# Shaping a nanobody against a Flavobacterium adhesin domain

The target is an auto-transporter adhesin head GIN domain-containing protein from Flavobacterium.

Target sequence: MDTSNLKNKTIFLFILILMGCKREYTCKEYVLSYNYTSLQIERINENEIKNLRFFVKRNDSIINKGHLEVIEKLSKNRTLVKFKFFKVDTIYKTDTIYLNLKNASHYITGTEEVCVETTVGAPFIKVYKIDGVEFTEGEGFLKN

Starting nanobody: EVQLVESGGGLVQAGGSLRLSCVASGITLENDIIAWYRQPPGNERDWVATIFGTLKLYADSVKGRFTVSRDNAKNTLYLQMNSLEPEDTATYYCWDLDNEIWGQGTLVTVSS

Folding the sequences together gives this model.
């Protein structure tokens, strides 16, 4: 083991960390489709989730579509999913995502990034409304 | 081989009613997102209505007058158009979002 090389690598690593930590972020009133937030679904098995579809309405137009993918099972009755959009596009807060579960229909609006004051982590959170009720990323859920 | 065929268009007086049909072959409509569009003479296609499972959505200009429905046994989508106005004059198309397929259209003319 080369102790002189280890010392130089440690100093280099500190310099890279310091140089790479500073980044400015401007909050957006939209989210890009490939970076859309996740949400939870109640009382539906994972095999049924892969057959669920959604579409995006902007004004009087259908502008995107897609399906859901399972991220992980959180509990007996809750599964975390993400949206897989057919095309890369911007999702504005005035857009509506319509989706059907086996036993219920839902709509999602108000998608945006909201800047937060924090000393650690990302300087923003994603928010959305499910059936008019606001949630933060990952915490929203669809009742089936 | 996949086709959508609209029918039921024609000439009708203002205030009248028509029912349009969209019959699918080569695909099953039951689980697809299917929409009605219309193209007024000399204009672009405008969205009219969408059916997705039990979800039914309508453009503001037709809410309360038009009703979309589906008969799964006949693999057929319907558009019931009531209280027709001259502004409803257009070629009406059905569109399968999932398969990205349009029908050939059926002409509706509403006379004053």
């Amino acid at each position: 083991m080369d102790t002189s090389n280890l010392k130089n690598k440690t100093i280099f690593l500190f310099i890279l960390i310091l140089m790479g930590c500073k980044r400015e972020y401007t909050c957006k009133e939209y989210v890009l489709s490939y970076n859309y937030t996740s949400l939870q679904i109640e009382r539906i098995n994972e095999n049924e989730i892969k057959n669920l579809r959604f579409f995006v309405k902007r004004n009087d137009s259908i502008i995107n579509k897609g399906h859901l993918e399972v991220i992980e099972k959180l509990s007996k009755n809750r599964t975390l999913v993400k949206f897989k959009f057919f095309k890369v596009d911007t999702i504005y807060k005035t857009d509506t995502i319509y989706l059907n579960l086996k036993n219920a229909s839902h709509y999602i609006t108000g998608t945006e990034e909201v800047c937060v004051e924090t000393t650690v982590g990302a300087p923003f959170i994603k928010v959305y409304k499910i059936d008019g009720v606001e949630f933060t990323e990952g915490e929203g859920f669809l009742k089936n | 081989e996949v086709q959508l065929v609209e029918s039921g268009g024609g000439l009708v007086q203002a205030g009248g009613s028509l029912r349009l049909s969209c019959v699918a072959s080569g695909i099953t409509l039951e689980n697809d997102i299917i929409a009605w569009y219309r193209q007024p003479p000399g204009n672009e296609r405008d969205w009219v209505a969408t059916i997705f499972g039990t979800l039914k959505l309508y453009a503001d200009s037709v809410k309360g007058r038009f009703t979309v429905s589906r008969d799964n046994a006949k693999n057929t989508l319907y558009l019931q158009m009531n209280s027709l106005e001259p502004e409803d004059t257009a070629t009406y198309y059905c569109w399968d979002l999932d398969n990205e397929i349009w029908g050939q259209g059926t002409l509706v003319t509403v006379s004053s």

The site is mostly strand, including target Phe54, Phe55, Ile62 to Lys65 and Tyr98 to Asn100, with loops contributing Arg53, Asp60, Phe86 and Lys87. Numbering runs sequentially along each chain rather than by an antibody scheme, and every substitution is in the binder. All structures and binding outcomes here are computed, and none has been tested experimentally.

## 1. F52T

How does F52T compare with the starting design? It is predicted to underperform. Binder Phe52, in CDR2, rests against target Arg53, Phe55, Leu99 and Asn100 and forms a backbone hydrogen bond with Asn100. With threonine, the binder cannot be placed reliably, perhaps because a small polar side chain cannot cover the surface that the ring does.

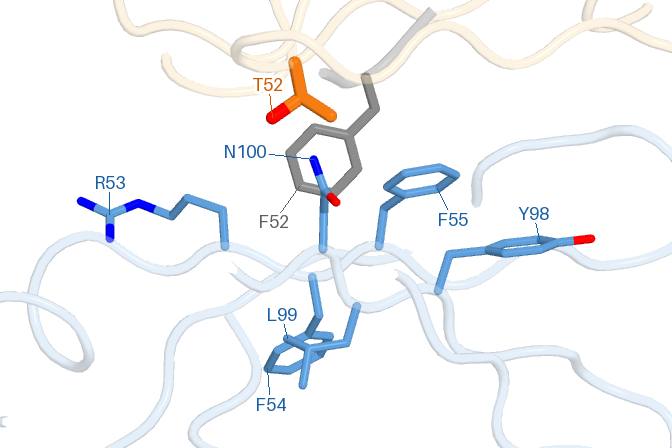
F52T, with the old side chain in gray, the new one in orange, and target residues including Arg53, Phe55 and Asn100 in blue. Throughout, dashed lines are the polar contacts of just the one model drawn; some don't hold up in repeat predictions, and the text doesn't count them.

## 2. F52I

If F52I is the only difference from the starting design, does binding stay the same? No, it is expected to decrease. Isoleucine is hydrophobic, yet again no dependable binding arrangement emerges. This suggests that the breadth or flatness of the ring matters, and the binder keeps Phe52.

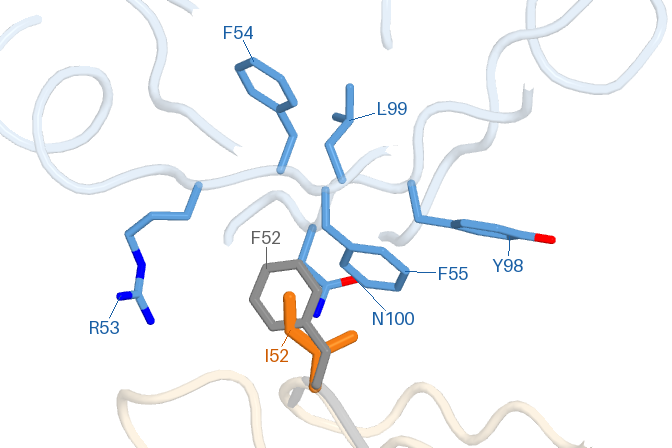
F52I, overlaid on the earlier pose near target Arg53, Phe55, Leu99 and Asn100.

## 3. I33L

Is I33L a favorable change? Yes, the prediction is favorable, and this becomes the best design so far. In CDR1, binder Ile33 touches only target Phe55, whereas leucine also reaches Ile62 and Lys65. Branching farther from the backbone may suit this patch.

The binder also shifts. Its Asn31 trades a backbone hydrogen bond with target Arg53 for one with Lys65, its Tyr37 bonds to the backbone of target Ile62, and its Phe52 meets Lys65. Binder Trp47 leaves target Lys57 and Asp60.

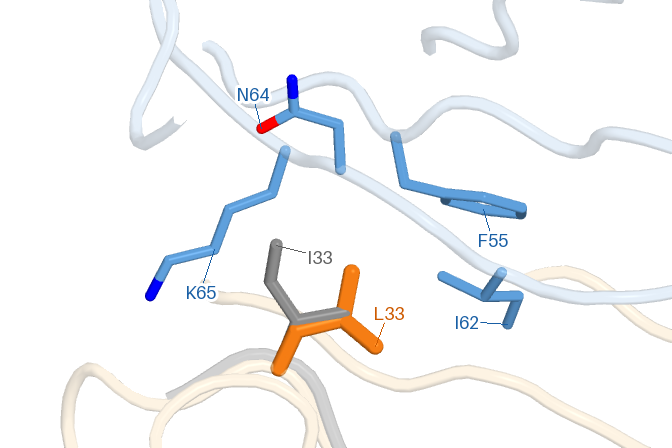
I33L, with the old binder overlaid on the new pose near target Phe55, Ile62 and Lys65.

## 4. L33M

Compared with the best design so far, does the L33M variant bind better? No, predicted binding declines. Methionine keeps target Phe55 but contacts Arg53 in place of Ile62 and Lys65. The binder moves, losing the hydrogen bonds just gained by its Asn31 and Tyr37, while its Trp47 returns to target Lys57 and Asp60. Leucine's forked tip seems to fit better than an unbranched chain, and it stays.

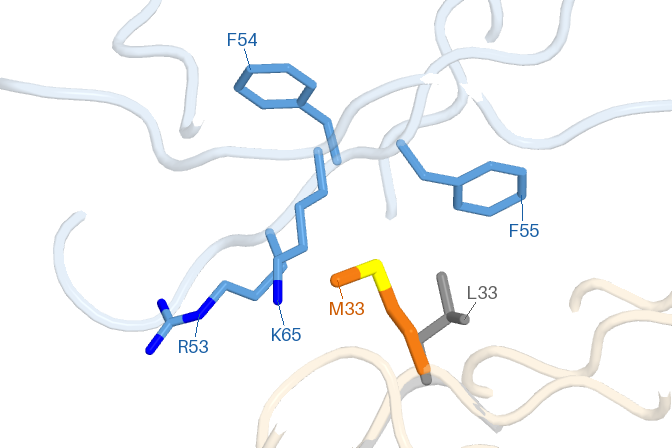
L33M, with the old binder overlaid on the new pose near target Arg53, Phe55 and Lys65.

## 5. L97E

How does L97E fare against the best design so far? It is predicted to fall far behind. Binder Leu97, in CDR3, lies along target Ile62, Ile63, Asn64 and Lys65. Glutamate leaves no trustworthy model of the complex, plausibly because stripping water from a carboxylate is costly beside this partly hydrophobic stretch.

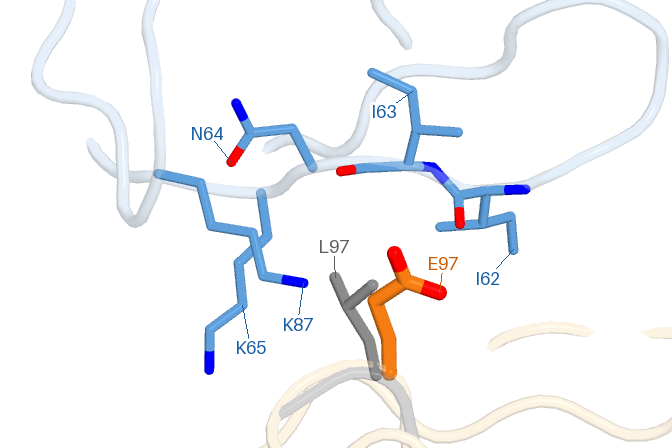
L97E, overlaid on the earlier pose near target Ile62 to Lys65 and Lys87.

## 6. F52Q

With F52Q as the sole change, would binding hold steady? No, it is expected to drop sharply. Binder Phe52 now leans on target Arg53 and Lys65, and with glutamine the binder's placement becomes uncertain. Aromatic faces pair well with long, positively charged side chains, which may be why threonine, isoleucine and glutamine all fall short.

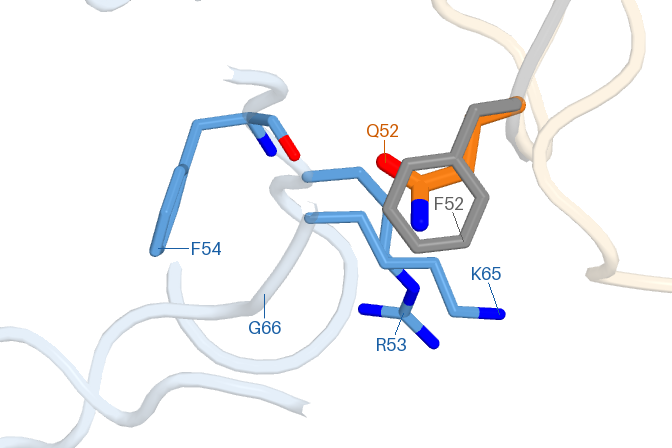
F52Q, overlaid on the earlier pose near target Arg53, Phe54 and Lys65.

## 7. K56T and L97F

Are K56T and L97F favorable together? Yes, modeled binding improves, and both are carried forward. In CDR2, binder Thr56 keeps lysine's backbone hydrogen bond to target Asn100. Binder Phe97 retains the contacts from target Ile62 to Lys65 and extends to Phe86 and Lys87.

Elsewhere, binder Tyr37 bonds to the backbone of target Asp60, and binder Trp47 meets target Lys57, although binder Asp46 approaches the like-charged Asp60. Binder Asn31 loses its bond to target Lys65, and binder Asp98 leaves target Phe86. The ring's reach is an appealing explanation, but this variant cannot separate the two substitutions.

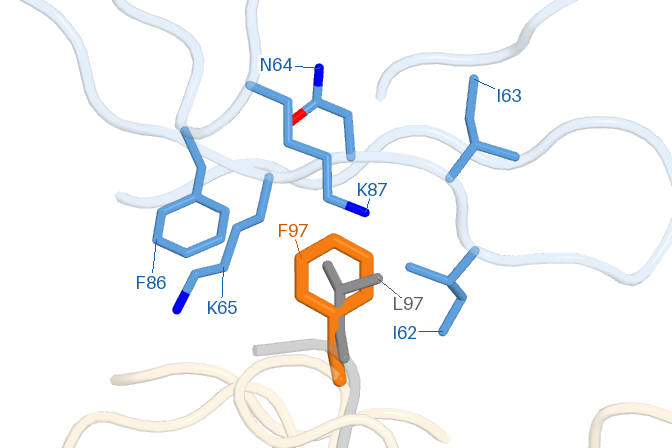
L97F beside target Ile62 to Lys65, Phe86 and Lys87.

## 8. L55I

Does the L55I variant improve on the best design so far? No, computed binding declines steeply. Binder Leu55, in CDR2, touches target Arg53, Phe54, Phe55, Leu99 and Asn100, and isoleucine gives up the first two. The hydrogen bonds from binder Tyr37 to target Asp60 and from binder Thr56 to target Asn100 also disappear. Since the two side chains are isomers, shape is the likely cause.

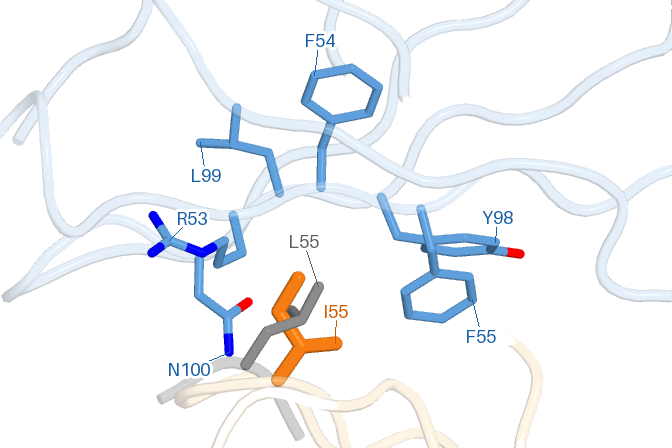
L55I among target Arg53 to Phe55 and Tyr98 to Asn100.

## 9. L33I and T56P

How do L33I and T56P together affect the binder? They are predicted to leave it far below the best design so far. Binder Leu33 contacts target Phe55, Ile62 and Lys65, and binder Thr56 bonds to target Asn100, but the variant has no reliable pose to compare. Isoleucine reverses an earlier gain, while proline restricts the backbone and lacks an amide hydrogen. Either or both could be responsible, and neither is kept.

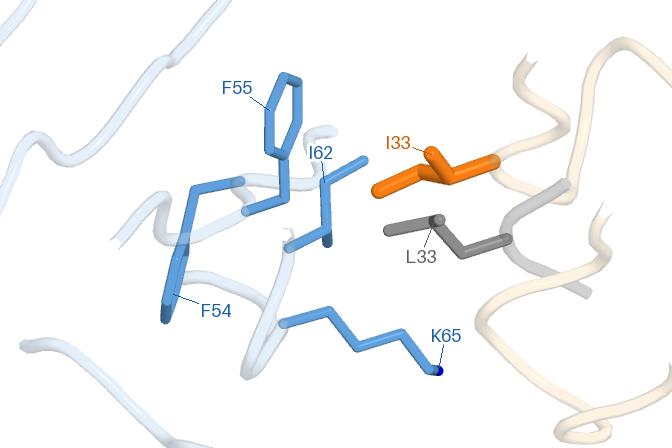
L33I near target Phe54, Phe55, Ile62 and Lys65.

## 10. N31D

If only N31D is introduced, does binding remain the same? Yes, it is predicted to stay about level. In CDR1, binder Asn31 just grazes target Lys65, while aspartate makes a backbone hydrogen bond to it. That extra bond brings no clear benefit, so asparagine remains.

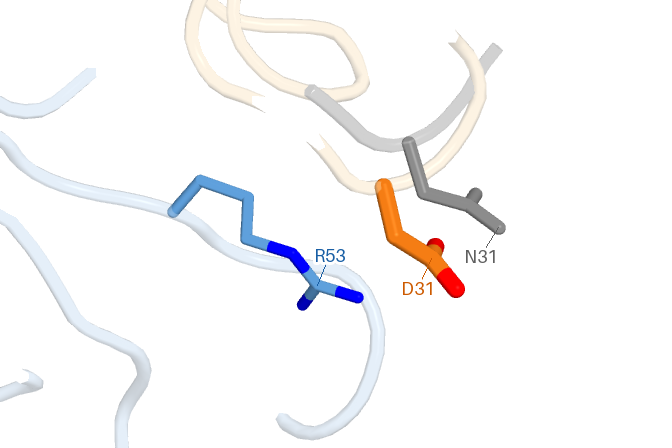
N31D shown with target Arg53.

## 11. T56Y

Would you call T56Y favorable? No, the prediction is unfavorable. Both threonine and tyrosine make the backbone hydrogen bond to target Asn100, and the larger side chain finds no new partner. The contacts do not explain the decline, and the binder keeps Thr56.

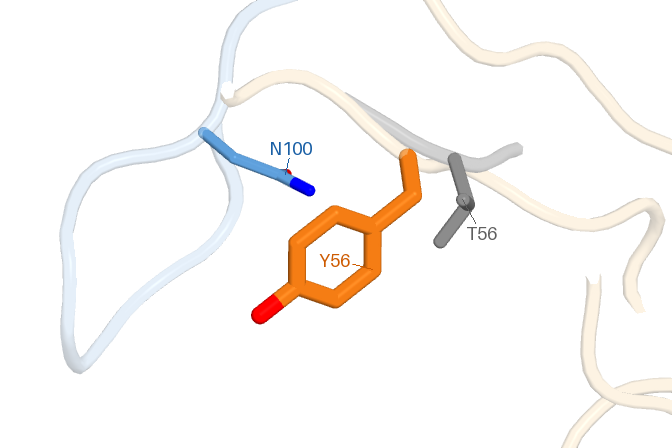
T56Y beside target Asn100.

## 12. L33V

Set against the best design so far, does L33V strengthen binding? No, modeled binding is much weaker. Valine retains target Ile62 and Lys65 but loses Phe55, apparently being too short to span the patch as leucine does. Despite some new contacts elsewhere, binder Leu55 also parts from target Phe54, and binder Thr56 loses its bond to target Asn100.

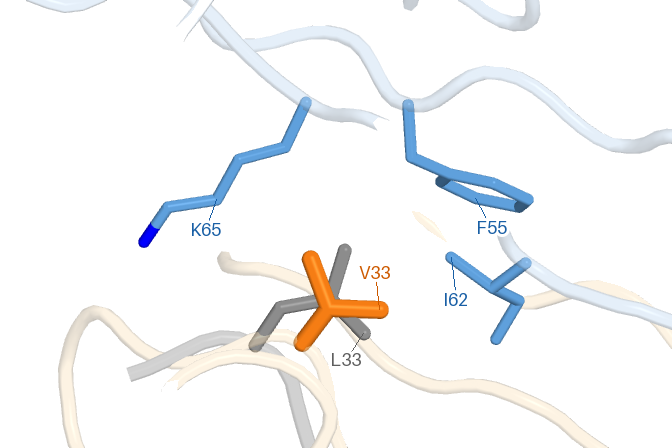
L33V facing target Phe55, Ile62 and Lys65.

## 13. F97Y

How does F97Y measure up to the best design so far? It is predicted to underperform by a wide margin. Tyrosine touches the same target residues as phenylalanine and adds a hydrogen bond to the backbone of target Ile63, so the contacts alone do not account for the loss. Burying the hydroxyl may cost more than the bond repays.

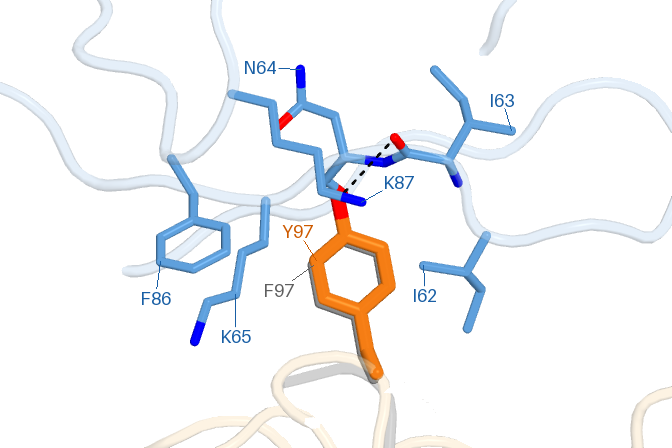
F97Y against target Ile62 to Lys65, Phe86 and Lys87.

## 14. L55Q

Would L55Q on its own leave binding unchanged? No, binding is expected to decrease. Glutamine keeps target Phe55, Leu99 and Asn100 and bonds to the Asn100 backbone. Like isoleucine, however, it loses target Arg53 and Phe54, along with the bond from binder Tyr37 to target Asp60. Leucine's advantage may lie in bridging both sides of this patch.

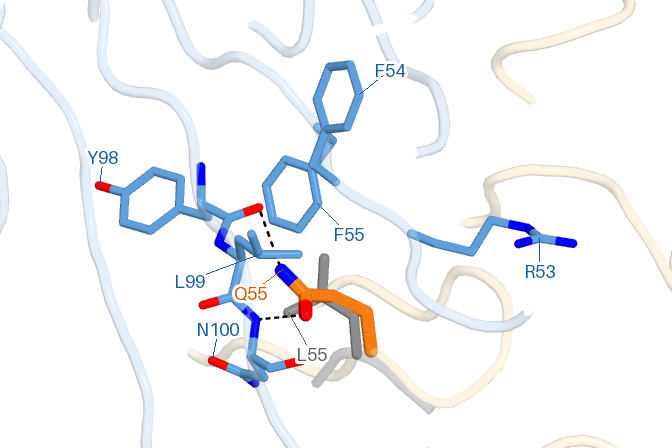
L55Q among target Arg53 to Phe55 and Tyr98 to Asn100.

## 15. L57E

Is L57E a favorable substitution? Yes, predicted binding rises, giving a new best design so far. At this CDR2 position, glutamate rests on target Phe55 and Tyr98 just as leucine does, and binder Trp47 gains contact with Phe55. Glutamate's methylene groups may preserve the packing while its charge stays in water. No salt bridge appears, and the reason for the gain is uncertain.

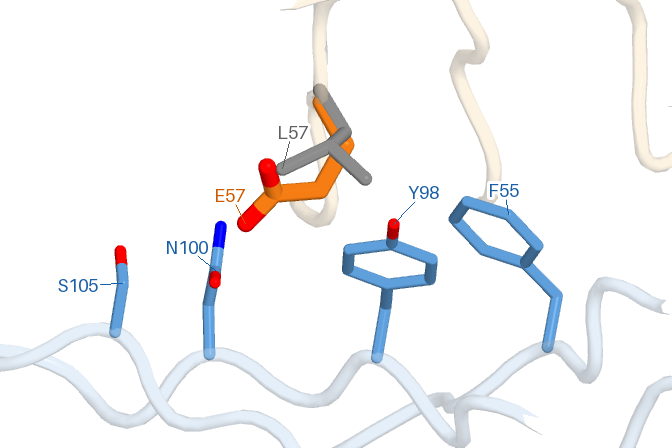
L57E near target Phe55, Tyr98, Asn100 and Ser105.

## 16. F97L

Does the F97L variant bind better than the best design so far? No, computed binding declines. Leucine holds only target Asn64 and Lys65, giving up Ile62, Ile63, Phe86 and Lys87. Binder Trp47 picks up target Ile62, but binder Tyr37 loses its bond to target Asp60. This reversal isolates binder position 97 and supports a contribution from phenylalanine itself, probably through its wider nonpolar surface.

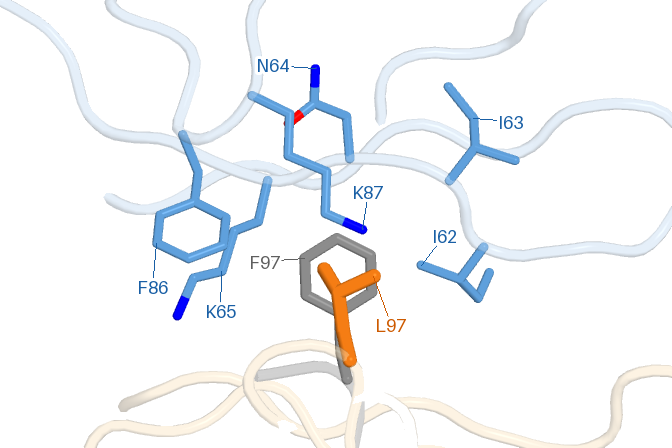
F97L beside target Ile62 to Lys65, Phe86 and Lys87.

## What this target wants from a binder

The best design overall carries I33L, K56T, L57E and L97F. It is predicted to bind far better than the starting nanobody, and its interface is modeled with confidence.

Final sequence: EVQLVESGGGLVQAGGSLRLSCVASGITLENDLIAWYRQPPGNERDWVATIFGTLTEYADSVKGRFTVSRDNAKNTLYLQMNSLEPEDTATYYCWDFDNEIWGQGTLVTVSS

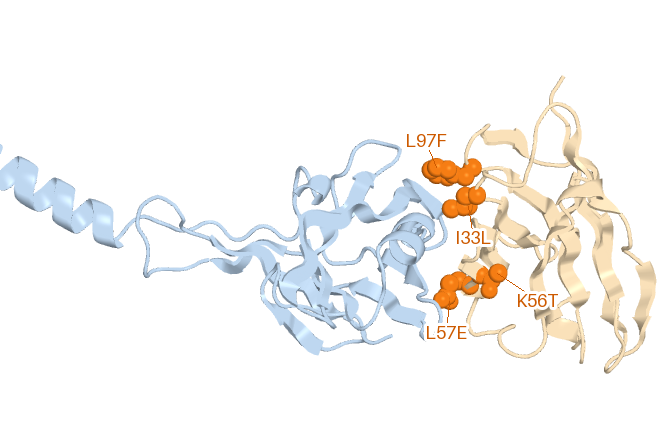
The final complex, with the target in pale blue, the binder in pale orange and the side chains that differ from the start as orange spheres.

The predictions favor closely fitted hydrophobic side chains at four binder positions. Leu33 spans target Phe55, Ile62 and Lys65, while binder Phe52 lies against target Arg53, Phe54 and Lys65. Binder Leu55 links the target segments around Phe54 and Asn100, and binder Phe97 stretches from the target's Ile62 strand to its Phe86 loop.

Around this core, they favor glutamate over leucine at binder position 57 and threonine over tyrosine at 56, although K56T is never tested alone. Binder Asp98 and Glu100 form salt bridges with target Lys65 and Lys87 respectively, and the framework's Tyr37 and Trp47 add contacts, but no variant probes their importance.

The predictions argue against methionine, isoleucine or valine at binder position 33, loss of the ring at 52, isoleucine or glutamine at 55, and a smaller, charged or hydroxyl-bearing side chain at 97. In this core, they favor a well-matched nonpolar shape over an extra hydrogen bond.